User: Which surface of the target, the actin-binding protein profilin from Lichtheimiaceae, does this nanobody cover?

Target: MSWQQYVDENLIGTGNVSQAGIFGLKDGSPWATSPSFEVKSSDIKKIIAGFHDQGISLHMSGIHVAGVMYSVIKADNLSIYGKKGTSGVCIAKTEQCLVIGVYKEGIEIGNCAKTVEQMADFLRQKNY

Starting nanobody: QVQLQESGGGLVQAGGSLRLSCAASGQTSSIIATGWFRQAPGKEREFVALIIFDSDKTYYADSVQGRFTISRDNAETTVYLQMNSLKPEDTAVYYCAALSRDRDNRGYYSFYWGQGTQVTVSS

Predicted structure:
Amino acid sequence: MSWQQYVDENLIGTGNVSQAGIFGLKDGSPWATSPSFEVKSSDIKKIIAGFHDQGISLHMSGIHVAGVMYSVIKADNLSIYGKKGTSGVCIAKTEQCLVIGVYKEGIEIGNCAKTVEQMADFLRQKNY
Amino acid sequence: QVQLQESGGGLVQAGGSLRLSCAASGQTSSIIATGWFRQAPGKEREFVALIIFDSDKTYYADSVQGRFTISRDNAETTVYLQMNSLKPEDTAVYYCAALSRDRDNRGYYSFYWGQGTQVTVSS
């Protein structure tokens, strides 16, 4: 199964995630993204840095993804979640990549988070 | 409790420079990071720069990267924002903010704000 199939089927196809992508930790490059989900590499690098400072930097700067700024609501060494009104972002880190899911109005954060975390768990079991 | 006071704002011509200072008082040993934010009239407050105290690692908004430098005096609790190559779009009220390791009643890190200093860049 390709990286694009993971995004299209296991993230977007669940109905629990409105936009999604998987990004490499080494350089922040996109491995796959849903249509029109364009995330600047500088923003990916800042998210990666936030995993190394227990989210302190992101608590101050906000989480910037695809032109939207989210306020941190959870940050630890494996997961960073943010919210803006009825929208939000769930980010999980594996050994090699980030799994990012965005939810919008009509989708519960818990369902988005579960979908993102299950993908990250699957990738970890495959040594990614 | 942490109190913050900004200084150094003013009027400057485009291409010029200003240096802002953020002096902290109170429970300053609890501060883990200090940052600068700005708000232009009719716009939302936006992040500018931050420095994390234990690592001295710095982060910048893309709009100021390469032009602004955040730093601090390790002997004091003062944080500086050196603003170079100023543009009219940098015109805003600049706020310093501190993140404390102390948590509020909801379990979040306490976030303290200064009162702001006006920066005006004329063309």
């Amino acid at each position: 199964m390709s990286w694009q199939q993971y995004v299209d089927e296991n993230l977007i196809g669940t109905g629990n995630v409105s936009q999604a992508g998987i990004f490499g930790l080494k350089d922040g490059s996109p491995w796959a993204t849903s249509p029109s989900f364009e995330v600047k590499s500088s923003d990916i690098k800042k998210i990666i840095a936030g995993f190394h400072d227990q989210g302190i930097s992101l608590h101050m700067s906000g989480i910037h993804v695809a032109g939207v700024m989210y306020s941190v609501i959870k940050a630890d060494n494996l997961s960073i979640y943010g919210k803006k009104g009825t929208s939000g972002v769930c980010i999980a880190k594996t050994e090699q990549c980030l799994v990012i899911g965005v939810y919008k109005e009509g989708i519960e954060i818990g369902n988005c988070a579960k979908t993102v975390e299950q993908m990250a768990d699957f990738l970890r079991q495959k040594n990614y | 409790q942490v109190q913050l006071q900004e200084s150094g704002g003013g009027l400057v011509q485009a291409g010029g420079s200003l240096r802002l200072s953020c002096a902290a008082s109170g429970q300053t040993s609890s501060i883990i990071a200090t940052g600068w934010f700005r708000q232009a009239p009719g716009k939302e407050r936006e992040f500018v720069a931050l420095i994390i105290f234990d690592s001295d690692k710095t982060y910048y908004a893309d709009s100021v990267q390469g032009r602004f430098t955040i730093s601090r005096d390790n002997a004091e609790t003062t944080v500086y924002l050196q603003m170079n190559s100023l543009k009219p779009e940098d015109t805003a009220v600049y706020y310093c903010a501190a993140l404390s390791r102390d948590r509020d009643n909801r379990g979040y890190y306490s976030f303290y704000w200064g009162q702001g200093t006006q920066v005006t860049v004329s063309s």

Advisor: It covers a mostly helical patch that includes profilin's Ile56, Ser57, His59, Met60 and Ser61, along with the charged Lys40, Asp43, Lys46 and Asp53. Numbering is sequential along each chain, with no antibody scheme. All structures and binding outcomes here are computed predictions, not measurements.

User: With that nanobody as the parent, what does F111M do?

Advisor: Phe111 in CDR3 rests against target Met60. The mutant ranks about level, so the parent stays. Met111 keeps that contact, suggesting that a ring is unnecessary here, although binder Ala33 loses its packing with target Met60, and binder Ile52 with target Ser57.

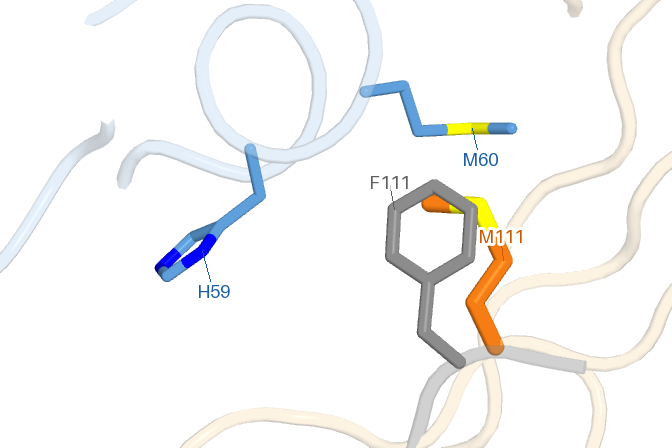
F111M is shown near target His59 and Met60, with the old side chain gray, the new one orange and target residues blue. Only one of the repeated predictions is pictured each time, with dashes for its possible hydrogen bonds; the description keeps to bonds found in a majority of the models.

User: What about T34M with F111Q?

Advisor: Thr34 in CDR1 only grazes target Met60, while Phe111 lies against it. The pair brings a large predicted loss, with no reliable binding pose. A polar glutamine may suit the greasy methionine poorly, but the two changes cannot be separated.

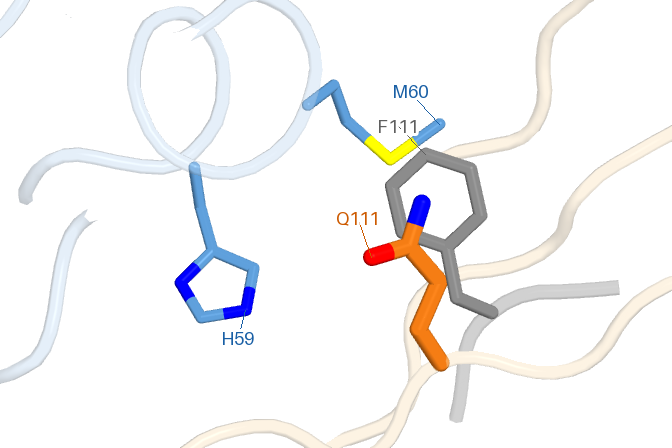
F111Q is shown with target His59 and Met60.

User: And G35W?

Advisor: Gly35 in CDR1 is just within reach of target Met60. This mutant ranks far lower and cannot be placed with confidence. There is probably no room for tryptophan where the parent has no side chain.

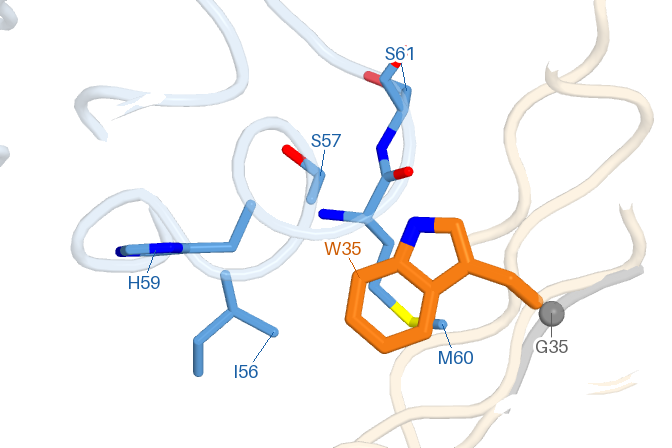
G35W is laid onto the parent's pose beside target Ile56, Ser57, His59, Met60 and Ser61.

User: How does I32L fare?

Advisor: Ile32 in CDR1 contacts target Ile56. The change is predicted to boost binding, and this mutant becomes the parent. Leu32 still meets target Ile56, and now binder Leu99 does too. Leucine's different branching may let these hydrophobic side chains nest more closely.

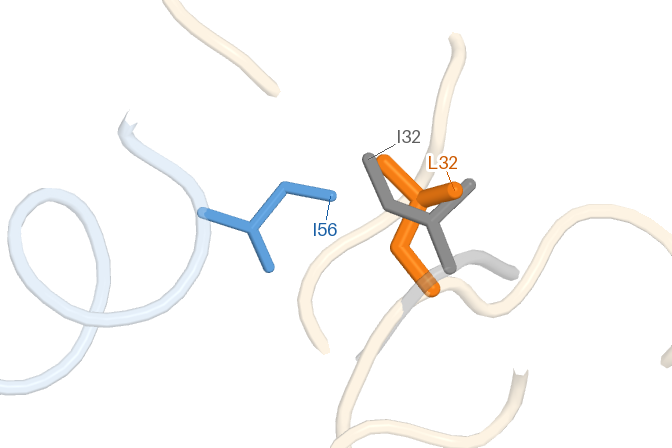
I32L is shown beside target Ile56.

User: What happens with A33L and L50H?

Advisor: Ala33 in CDR1 brushes target Ile56 and Met60, and Leu50 in CDR2 sits against target Ser57 and Met60. Predicted binding drops sharply, and no dependable pose emerges. Crowding from Leu33, the polarity of His50, or both could be responsible.

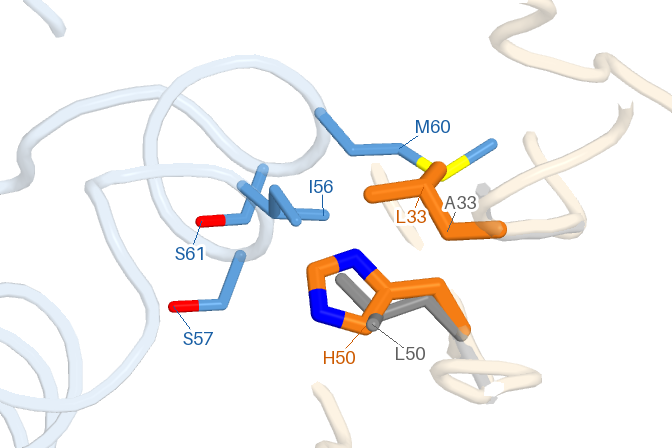
A33L and L50H are laid onto the parent's pose near target Ile56, Ser57, Met60 and Ser61.

User: And A97V?

Advisor: Ala97 in CDR3 has only marginal contact with target Met60. The mutant ranks lower. Val97 likewise just skims that methionine, and binder Leu99 gains contact with target His59, so the contacts do not explain the loss.

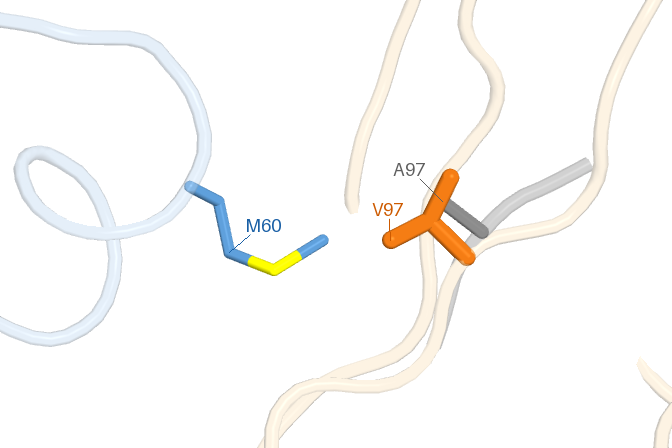
A97V is shown near target Met60.

User: What does I52E do?

Advisor: Ile52 in CDR2 leans on target Ile56 and Ser57. Glutamate is predicted to diminish binding greatly, leaving the pose uncertain. It plausibly puts a charge against a hydrophobic surface, and nearby target Asp53 may repel it.

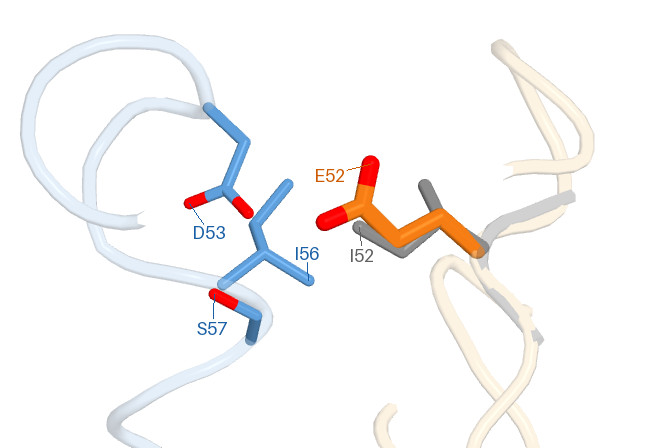
I52E is laid onto the parent's pose with target Asp53, Ile56 and Ser57.

User: How about A97Y?

Advisor: The parent still has Ala97, at the fringe of target Met60. Tyrosine gives a large predicted loss and no trustworthy pose. With valine lower and tyrosine far lower, space at this position seems limited.

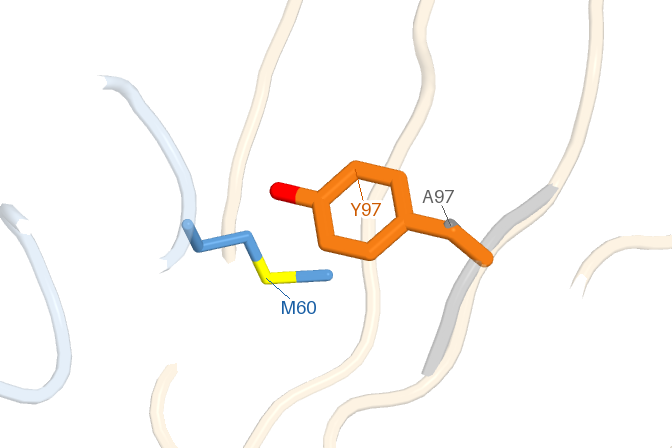
A97Y is laid onto the parent's pose near target Met60.

User: What about Y109L together with F111M?

Advisor: In CDR3, Tyr109 contacts target His59 and Phe111 contacts target Met60. The mutant ranks higher, and both changes pass into the parent. Leu109 and Met111 keep the same partners, so the contacts offer no clear reason. Since F111M alone is neutral in the starting nanobody, the gain probably comes from Y109L or from the combination.

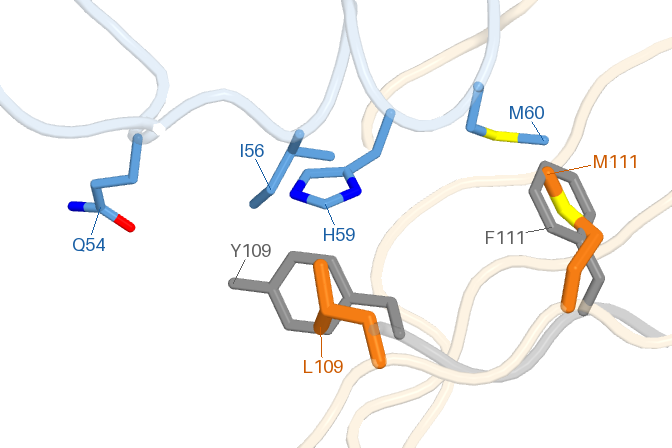
Y109L and F111M are shown with target Gln54, Ile56, His59 and Met60.

User: And L32Y with L50N?

Advisor: Binder Leu32 touches target Ile56, while binder Leu50 spans target Ser57 and Met60. Together the changes are predicted to diminish binding severely, and the nanobody has no reliable placement. Tyrosine may be too bulky or asparagine too polar, but this mutant cannot tell us which.

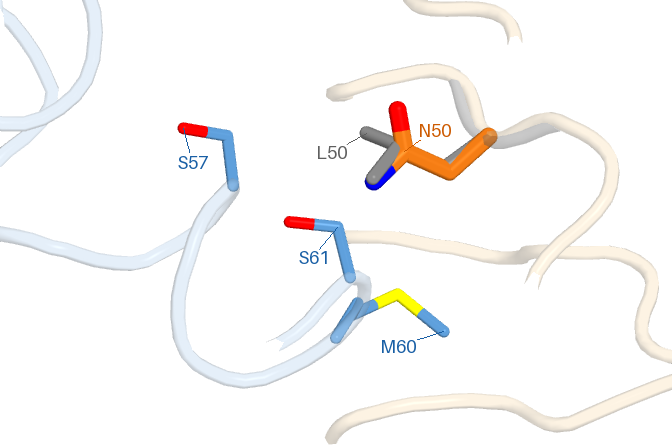
L50N is laid onto the parent's pose beside target Ser57, Met60 and Ser61.

User: What does G107A do?

Advisor: Gly107 in CDR3 makes no consistent contact with profilin. Predicted binding is essentially unchanged, and the parent keeps glycine. Ala107 finds no lasting partner either, which is probably why the added methyl group matters little.

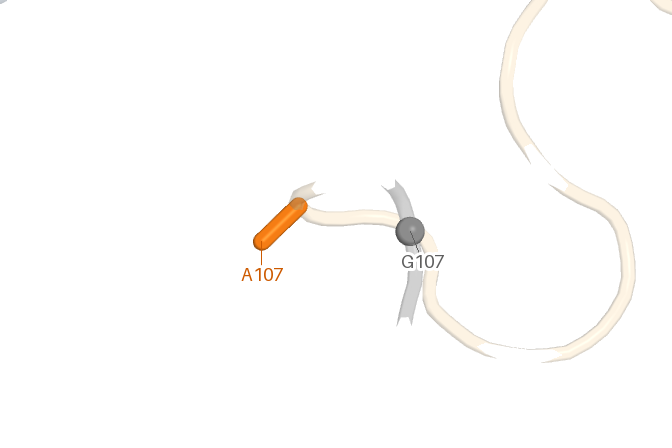
G107A is shown with the parent laid onto the new pose and no target residue close enough to draw.

User: How do L50V and L99A fare together?

Advisor: Leu50 lies against target Ser57 and Met60, and Leu99 in CDR3 against target Ile56 and Met60. The result is a large predicted loss. Val50 retains only Met60, which Ala99 scarcely reaches. Hydrogen bonds disappear between binder Tyr59 and target Asp53, and between the backbone of binder Tyr60 and target Lys46.

Binder Phe47 picks up target Met60, and binder Asp62 no longer sits near the like charge of target Asp43, but these apparently do not compensate. Shortening both leucines likely hollows out the hydrophobic centre and shifts the binder.

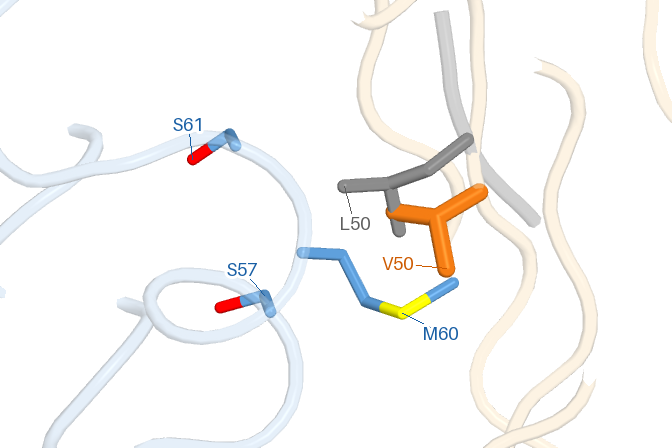
L50V is shown with target Ser57, Met60 and Ser61.

User: What about T34M with Y59F?

Advisor: Thr34 grazes target Met60. Tyr59 in CDR2 rests on target Ala49 and Ser57 and hydrogen-bonds to target Asp53. The pair yields a predicted gain, making this mutant the parent. Met34 remains a marginal contact, while Phe59 keeps the ring's packing without the hydrogen bond. That bond therefore looks dispensable, but the contacts do not explain the gain, and neither change can take sole credit.

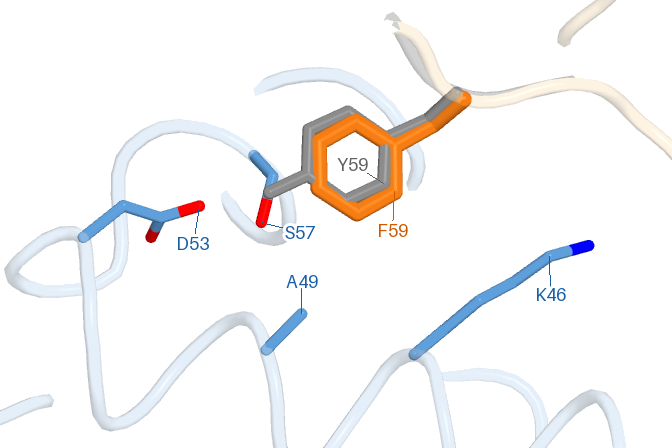
Y59F is shown among target Lys46, Ala49, Asp53 and Ser57.

User: And A33F with M111Q?

Advisor: Binder Ala33 lightly touches target Ile56 and Met60, and binder Met111 presses on that same methionine. The mutant ranks far lower, with no convincing pose. Bulk at 33 and glutamine at 111 each appear in an earlier large loss, so both are suspect, though neither is tested alone.

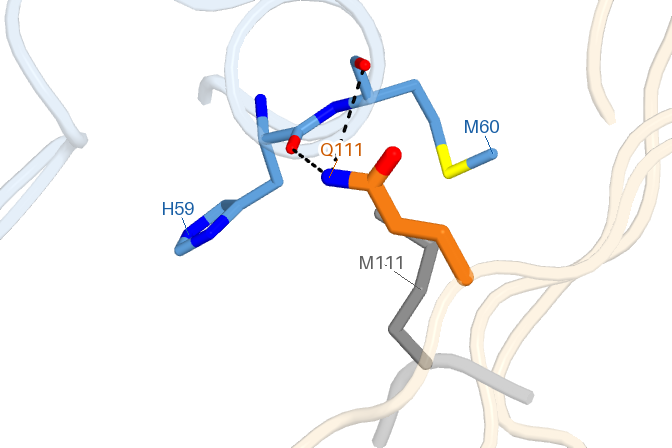
M111Q is shown near target His59 and Met60.

User: What does L50N do by itself?

Advisor: Leu50 still covers target Ser57 and Met60. The change is predicted to diminish binding, so the parent keeps leucine. Asn50 holds on to Met60 and hydrogen-bonds to the backbone of Ser57. That bond probably fails to repay the cost of burying a polar amide and giving up leucine's packing.

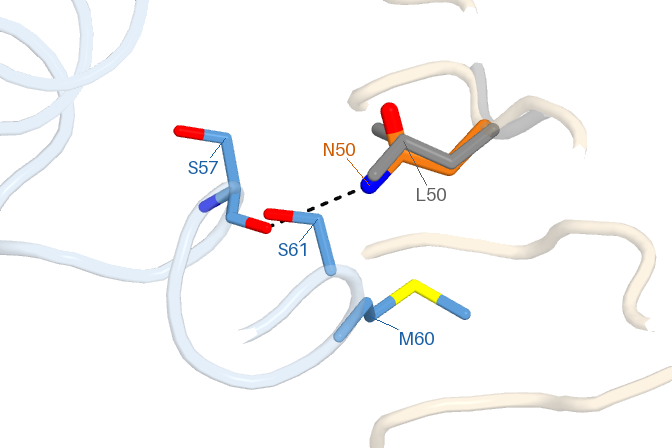
L50N is shown beside target Ser57, Met60 and Ser61.

User: Which design ranks highest overall?

Advisor: The current parent, which carries I32L, T34M, Y59F, Y109L and F111M. It ranks far higher than the starting nanobody, and its interface is predicted with confidence.

Final nanobody: QVQLQESGGGLVQAGGSLRLSCAASGQTSSILAMGWFRQAPGKEREFVALIIFDSDKTFYADSVQGRFTISRDNAETTVYLQMNSLKPEDTAVYYCAALSRDRDNRGYLSMYWGQGTQVTVSS

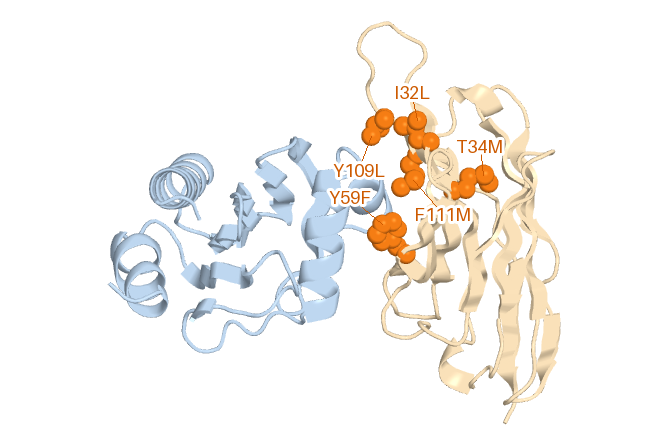
The final complex is shown with profilin pale blue, the nanobody pale orange and side chains that differ from the start as orange spheres.

User: What does this target want from a binder?

Advisor: The predictions favor a close hydrophobic fit around profilin's Ile56 and Met60. Binder Leu32, Ile52 and Leu99 cover Ile56, while binder Phe37, Leu50, Leu99 and Met111 surround Met60. Medium-sized nonpolar side chains suit most of these positions, and phenylalanine ranks about level with methionine at 111.

Around that centre, the favored design sets Leu109 on target His59, Phe47 on target Ser61, and Phe59 on target Ala49 and Ser57. At the polar edge, binder Asp62 forms salt bridges with target Lys40 and Lys46 and a hydrogen bond with target Ser42, and the backbone of binder Tyr60 bonds to target Lys46. No mutant changes binder positions 37, 47, 60 or 62, so their roles rest on modelled contacts alone.

The predictions disfavor a negative charge at binder position 52, a polar amide at 50, and added bulk at 35 or 97, where slight contact does not imply spare room. Less certainly, because the evidence comes from paired changes, they also argue against enlarging Ala33, placing glutamine at 111, or shortening Leu50 and Leu99 together.